Interviewer: What is the target?

Designer: It is the cyanophage baseplate Pam3 plug gp18 domain-containing protein, possibly just one domain of it. The binder is a 70-residue minibinder.

Interviewer: This is the target sequence: MGIVIIPLLESAEYTMRIELDLILCDIRVYWNEFSEAVKSSYDTDGFWAMDLSNDIFSIEGIKLVGGTDLMWPYSHAFGGFIFYDMTGNNEDAQFEGIGERWQLSYIPIADIQSVRQELGLETI

And this is the starting binder: PKVEEEKPKVPLPDENGKKIEHPLIIVVTEYDDGTIDIDLTIPLKDGSTIEYEIKGLSKRDAKKLLKKYQ

Folding the sequences together gives this model.
């Protein structure tokens, strides 16, 4: 009924099976380390991403970033995901601290429209 | 749709958004090639569970992960 914090693990790659809004979902979570050639251009050594699949749709390569609903670019009847830096500094996530400093939340389909409006996103 | 990334303060989850990370079940499988799989079952606040699968860990990485989550 409410927002669900999705516990993330400090491990380079794993899958989880979780029910979101009565839809059984498989989520693969993984860390992508930047190549040495580009590392000096970023504040982190890499980025976290996830793949989301269920019986209805499949999306790969959803980057875990703050300040938006991660599902907003996609046109599926589903809730949304908010990724947040719990320190309030709004920094990109490191490998260390995932699931603690940086938390992923699922916003139920019933609540996602009002959250998108609060974020200033157009609803479709 | 127009993608205008504004980085406002995202509303934090209130009562239902608190993280719960106490594994109910931890299964460790060691294979002949020295790799280790770990399966975790973690409860959510609403009484449902999440089932995690971490495959292909070295002994060192599996030890580190277990130390963190017990």
């Amino acid at each position: 009924m409410g927002i669900v914090i999705i516990p993330l693990l400090e491990s380079a790659e794993y899958t989880m099976r979780i029910e979101l809004d009565l839809i059984l979902c498989d989520i693969r979570v993984y860390w992508n380390e930047f190549s040495e050639a580009v590392k000096s251009s970023y504040d982190t050594d890499g980025f976290w991403a996830m793949d989301l699949s269920n019986d209805i749709f499949s999306i790969e390569g959803i980057k875990l970033v703050g300040g938006t609903d991660l599902m907003w670019p996609y046109s599926h009847a589903f809730g949304g995901f908010i990724f947040y830096d719990m320190t309030g500094n709004n920094e990109d996530a490191q490998f260390e601290g995932i699931g603690e400093r940086w938390q992923l939340s699922y916003i139920p389909i019933a609540d996602i429209q009002s959250v998108r409006q609060e974020l200033g996103l157009e609803t479709i | 749709p127009k993608v205008e990334e504004e980085k406002p303060k995202v509303p934090l989850p209130d009562e239902n958004g608190k993280k719960i990370e106490h594994p109910l079940i931890i299964v460790v499988t060691e294979y002949d090639d020295g790799t280790i799989d770990i399966d975790l079952t973690i409860p959510l606040k609403d009484g449902s569970t999440i089932e995690y699968e971490i495959k292909g860990l070295s002994k060192r990485d599996a030890k580190k992960l277990l130390k963190k989550y017990q």

Where do they meet?

Designer: Mainly near the target's N-terminus, along a loop containing P7, L9 and E10 and the strand that follows. The binder's fourth strand pairs with that strand through backbone hydrogen bonds. Every structure and outcome here comes from computation rather than experiment.

Interviewer: Each round edits the best design so far and is compared with it. How would L to R at position 40 change engagement with the target?

Designer: It is predicted to weaken engagement greatly. The binder's L40, on its third strand, rests against target L9, and with arginine the model finds no reliable placement. A charged group probably suits that greasy contact poorly. We keep the starting design.

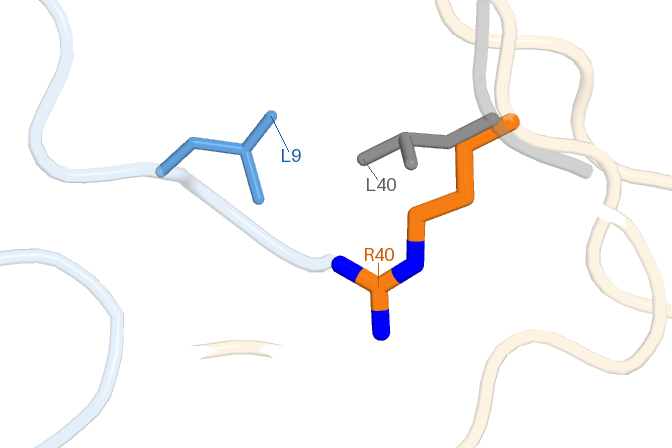
L to R at position 40 near target L9, with the old side chain gray, the new one orange and target residues blue. Here and below, any dashes link polar atoms that lie close in one sampled model; the description keeps to bonds found in a majority of the models.

Interviewer: Does I to P at position 54 outperform the best design so far?

Designer: No, it underperforms badly in the prediction. Binder I54, on the fourth strand, touches target L9 and Y14, while the variant has no dependable pose. Proline lacks a backbone NH and fits strands poorly, so it may distort the pairing edge.

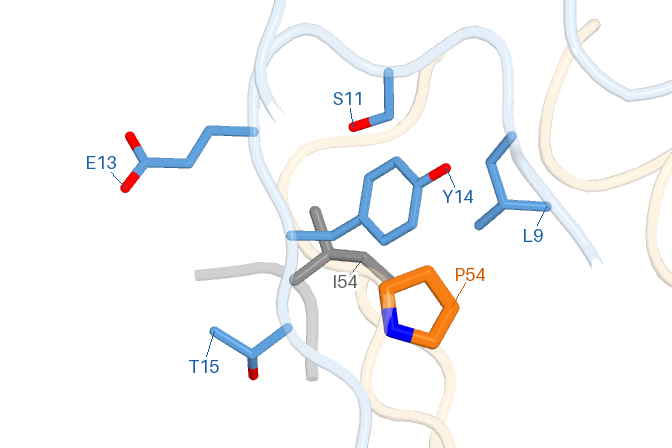
I to P at position 54, with target L9, Y14 and T15.

Interviewer: Tell me whether E to Y at position 51 affects binding.

Designer: It seems to: predicted binding weakens. Binder E51 shares a backbone hydrogen bond with target R17, and the variant's placement is uncertain. Tyrosine could make the same bond, so the contacts don't explain this, though losing a negative charge near arginine might matter.

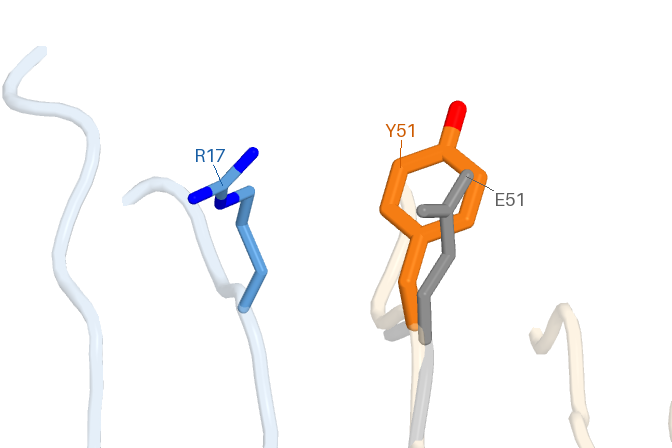
E to Y at position 51, beside target R17.

Interviewer: Would you expect E to L at position 53, with K to H at position 68, to help?

Designer: No, the pair should hinder engagement severely. Binder E53 pairs with the backbone of target T15, and binder K68, on the helix, forms a salt bridge with target E10. The variant has no trustworthy pose. Histidine is shorter and mostly uncharged, a likely handicap, but this round can't separate the edits.

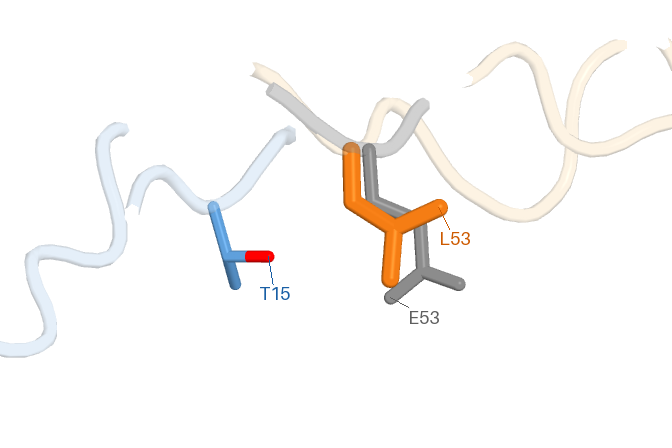
E to L at position 53, beside target T15.

Interviewer: Does the binder hold more tightly with N to R at position 16?

Designer: No, predicted binding is essentially unchanged. Binder N16, in a loop, touches target G2, whereas arginine finds no lasting partner. The binder moves, and its V10 and L12 leave target Y84, with V10 also leaving I82. Those contacts appear dispensable. The edit isn't kept.

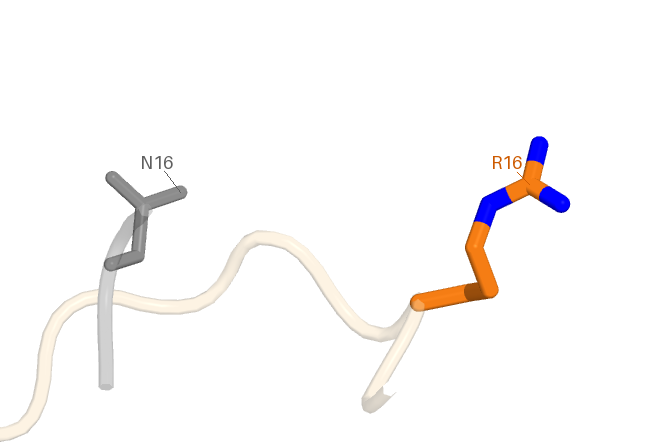
N to R at position 16, with the old binder laid onto the new pose and no target residue near enough to draw.

Interviewer: What would K to Y at position 68 do to engagement?

Designer: The model has it weakening sharply. Lysine's salt bridge with target E10 is impossible for tyrosine, and no credible pose emerges. Together with the histidine variant, this suggests the position needs a long, positively charged side chain.

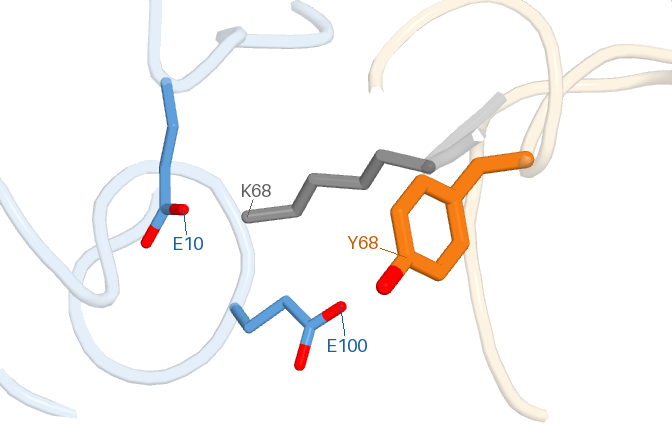
K to Y at position 68, with target E10 and E100.

Interviewer: Is it correct that E to K at position 6, with I to F at position 50, beats the best design so far?

Designer: No, it is predicted to fall far behind. Binder E6, on the first strand, has no regular target partner, while binder I50, on the fourth, nestles against target P7, M16 and I18. The variant can't be placed reliably. Crowding by the ring is plausible, but the charge reversal could contribute too.

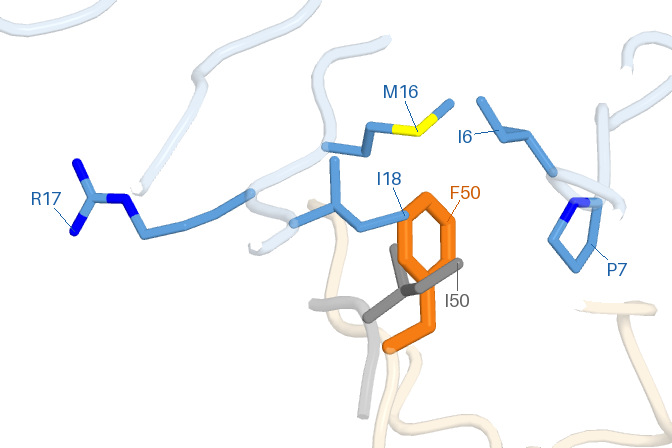
I to F at position 50, with the variant laid onto the earlier pose near target P7, M16 and I18.

Interviewer: Does G to I at position 17, with E to I at position 53, affect binding?

Designer: It seems to: modelled binding weakens. Binder G17, on the second strand, only grazes target I3 and I5, and binder E53 pairs with target T15. With both replaced, the pose is unresolved. Isoleucine may restrict a backbone that needs glycine's freedom, but neither edit can be blamed alone.

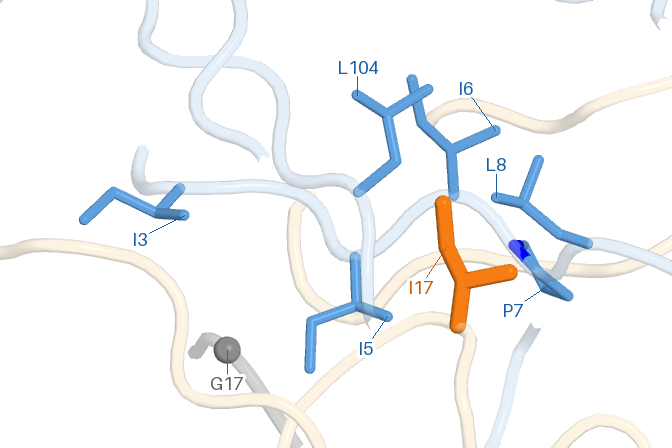
G to I at position 17, with the variant laid onto the earlier pose near target I3, I5 and P7.

Interviewer: Should E to D at position 53 help?

Designer: No, it should hinder engagement. Aspartate keeps the charge, yet the prediction no longer settles on a pose that pairs this position with target T15. Aspartate's poor fit in strands could be responsible. That wouldn't cover leucine or isoleucine here, but both came with other edits.

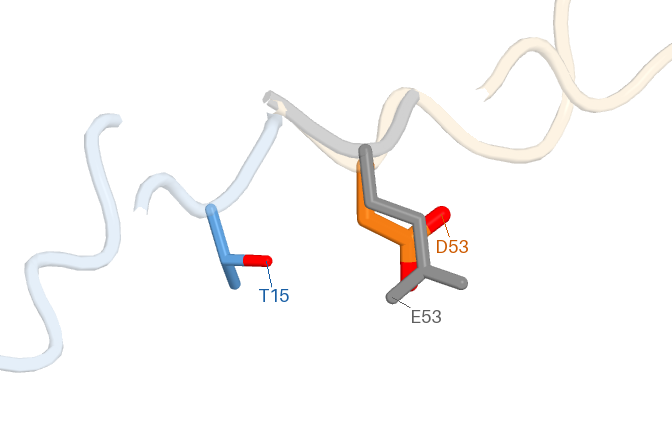
E to D at position 53, beside target T15.

Interviewer: Is binding tighter with Y to V at position 52?

Designer: No, it is computed to be weaker. Binder Y52, on the fourth strand, lies against target P7, L9, Y14 and M16 and hydrogen-bonds to the backbone of P7. Valine reaches only M16. The binder repositions, gaining contacts that include its I42 with target P7, but these apparently can't replace the ring and hydroxyl.

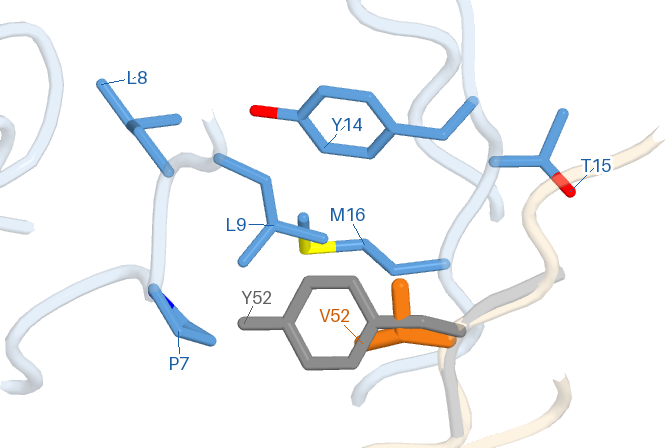
Y to V at position 52, with target P7, L9, Y14 and M16.

Interviewer: How would I to L at position 50 change engagement?

Designer: It is expected to weaken it. Isoleucine fits against target P7, M16 and I18, while leucine leaves the placement in doubt. They are equally large and similarly greasy, so shape probably matters, or isoleucine's stronger preference for strands.

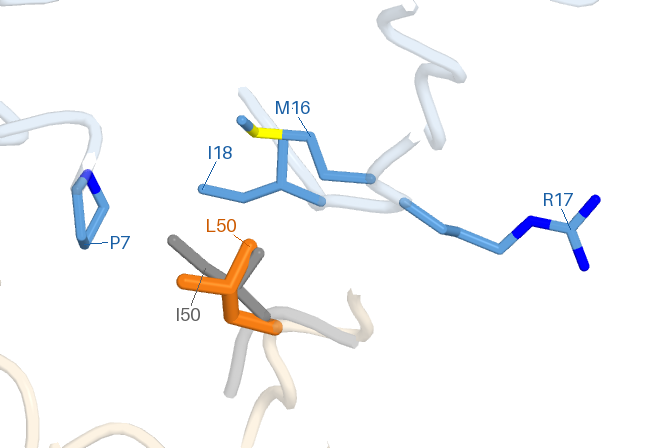
I to L at position 50, with target P7, M16 and I18.

Interviewer: Does P to M at position 13 outperform the best design so far?

Designer: No, predicted performance is on par. Binder P13, on the first strand, just brushes target I3, I5 and S105, and methionine makes no consistent contact. The binder shifts and again loses target I82 and Y84 at no evident cost. We still keep the starting design.

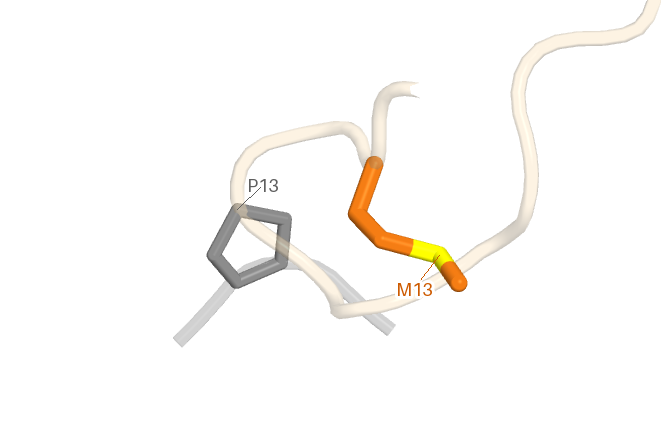
P to M at position 13, with the old binder laid onto the new pose and no target residue close enough to show.

Interviewer: Tell me whether I to F at position 50 affects binding on its own.

Designer: It seems to: predicted binding drops steeply. The fit against target P7, M16 and I18 gives way to an uncertain pose, so this edit is damaging even without the lysine at binder position 6. Like the leucine result, it suggests that isoleucine's branching next to the backbone suits this spot.

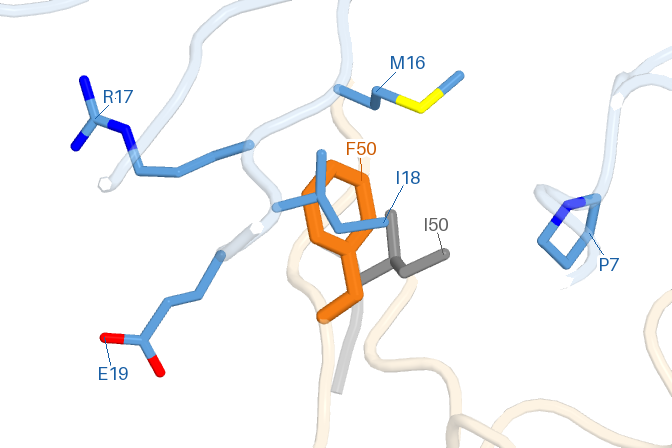
I to F at position 50 alone, with the variant laid onto the earlier pose near target P7, M16 and I18.

Interviewer: Would you expect I to R at position 54 to help?

Designer: No, it should hinder engagement greatly. Isoleucine covers target L9 and Y14, and arginine yields no convincing complex. As at binder position 40, a long, charged side chain seems ill suited to this hydrophobic patch.

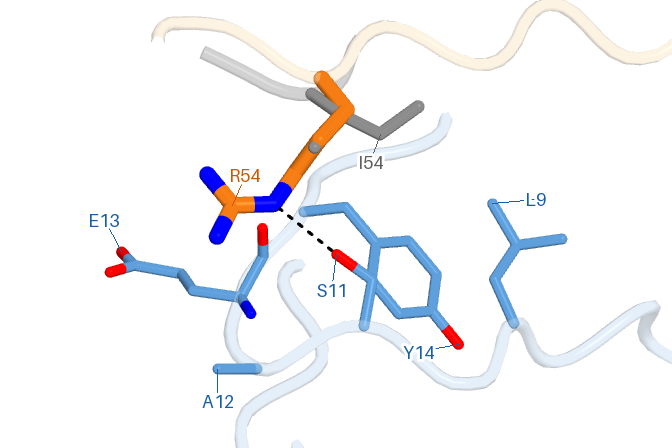
I to R at position 54, with target L9, E13 and Y14.

Interviewer: Does the variant with P to F at position 43 bind more tightly?

Designer: Yes, it is predicted to, and it becomes the best design so far. Neither residue at this third-strand position keeps contact with the target. The binder resettles: its I42 gains target P7, and its V10 trades target Y84 for L119. Removing proline may regularize the strand, an indirect benefit.

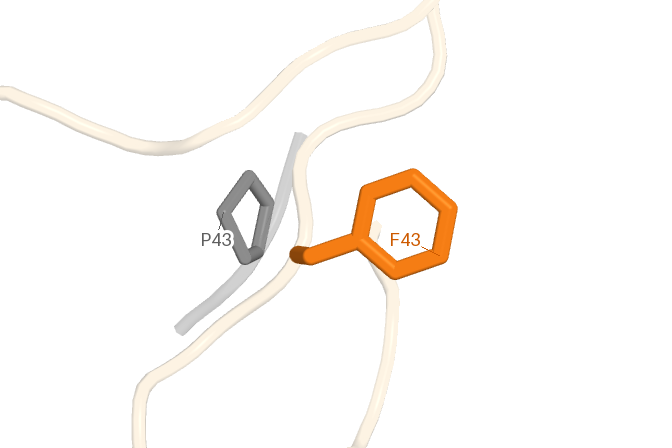
P to F at position 43, with no target residue near enough to draw.

Interviewer: How would K to P at position 55 change that design's engagement?

Designer: It weakens predicted engagement. Binder K55, in the loop after the fourth strand, has no stable target contact, and proline only skims target E13 and Y14. The binder moves, its V10 losing target L119 and its P11 losing I3 and V115. Proline's stiffness may force that rearrangement. The edit is dropped.

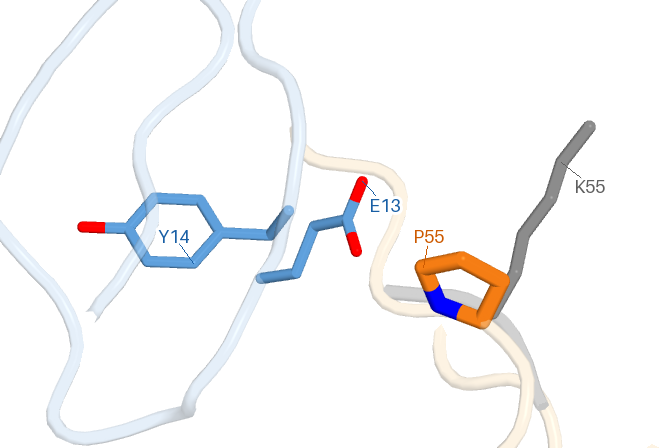
K to P at position 55, with target E13 and Y14.

Interviewer: Does P to I at position 11, with I to V at position 54, outperform the best design so far?

Designer: Yes, in the prediction it does, and both edits carry forward. On the binder's first strand, P11 touches target I3, I107 and V115, while isoleucine there has no persistent partner. Binder V54 keeps target Y14 but gives up L9. The binder readjusts, and its L12 moves from target Y84 to P7. Valine preserves a branched, hydrophobic side chain, but neither edit can claim the gain alone.

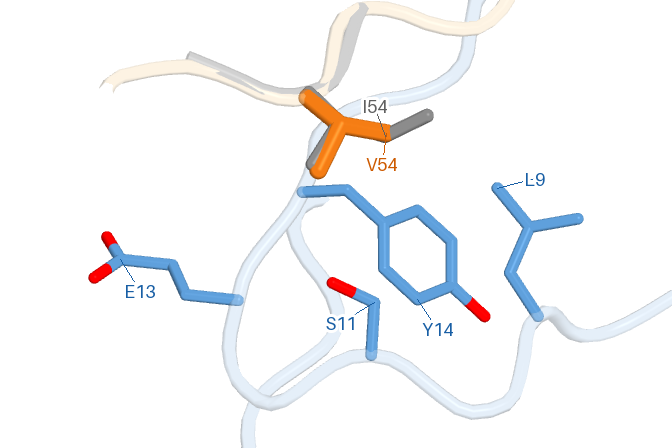
I to V at position 54, with target L9 and Y14.

Interviewer: Does P to I at position 8 affect binding?

Designer: It seems to: predicted binding improves greatly, and the edit is kept. By now this first-strand position has no firm target contact with either residue. Elsewhere, binder E15 gains target I3, and binder I50 loses M16. The contacts hardly explain so large a gain, though isoleucine may steady the strand.

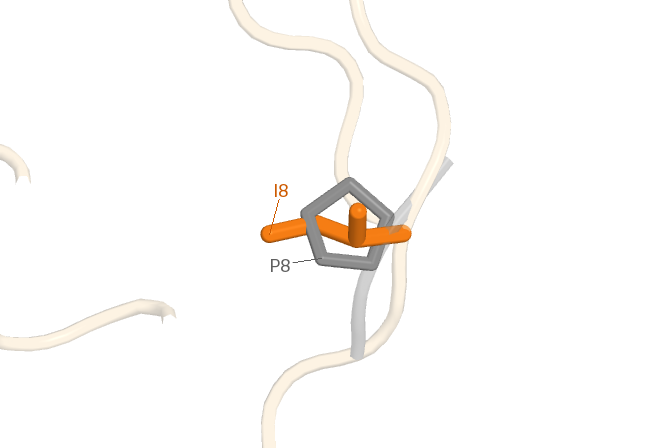
P to I at position 8, with no target residue close enough to show.

Interviewer: Which design is best overall?

Designer: That last one, predicted to bind far better than the start, with a confidently modelled interface. It combines P to I at positions 8 and 11, P to F at position 43, and I to V at position 54.

Its sequence is: PKVEEEKIKVILPDENGKKIEHPLIIVVTEYDDGTIDIDLTIFLKDGSTIEYEVKGLSKRDAKKLLKKYQ

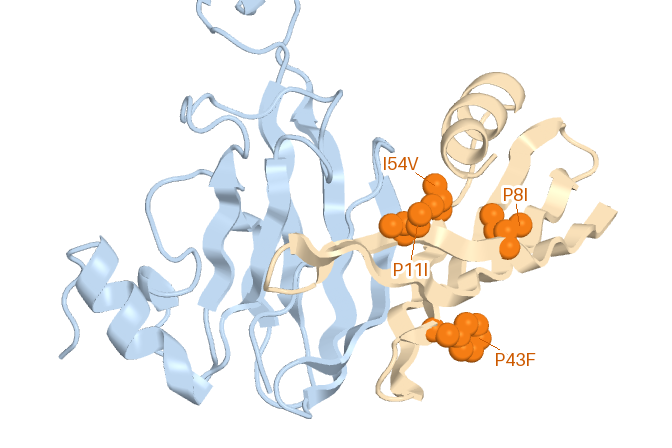
The whole final complex, with the target pale blue, the binder pale orange and side chains that differ from the start as orange spheres.

Interviewer: What does this target want from a binder?

Designer: The predictions favor a strand that pairs with target T15 and R17, with glutamate retained at binder positions 53 and 51. They favor hydrophobic side chains of particular shapes around it: binder I50 against target P7 and I18, binder L40 against target L9, and a compact, branched residue at position 54 against target Y14. Binder Y52 supplies both a broad ring and a hydrogen bond to the backbone of target P7. Lysine is favored at position 68, where its salt bridge ends up with target E100 instead of E10. Binder L12, P13 and E15 complete the interface along target P7, I5 and I3.

The predictions disfavor arginine on the hydrophobic patch, proline at binder positions 54 and 55, and even modest edits at 50 and 53. Every improving round replaces a strand proline with a residue that makes no lasting target contact, so the binder's own backbone seems worth attention, although the same kind of edit at position 13 brings no gain.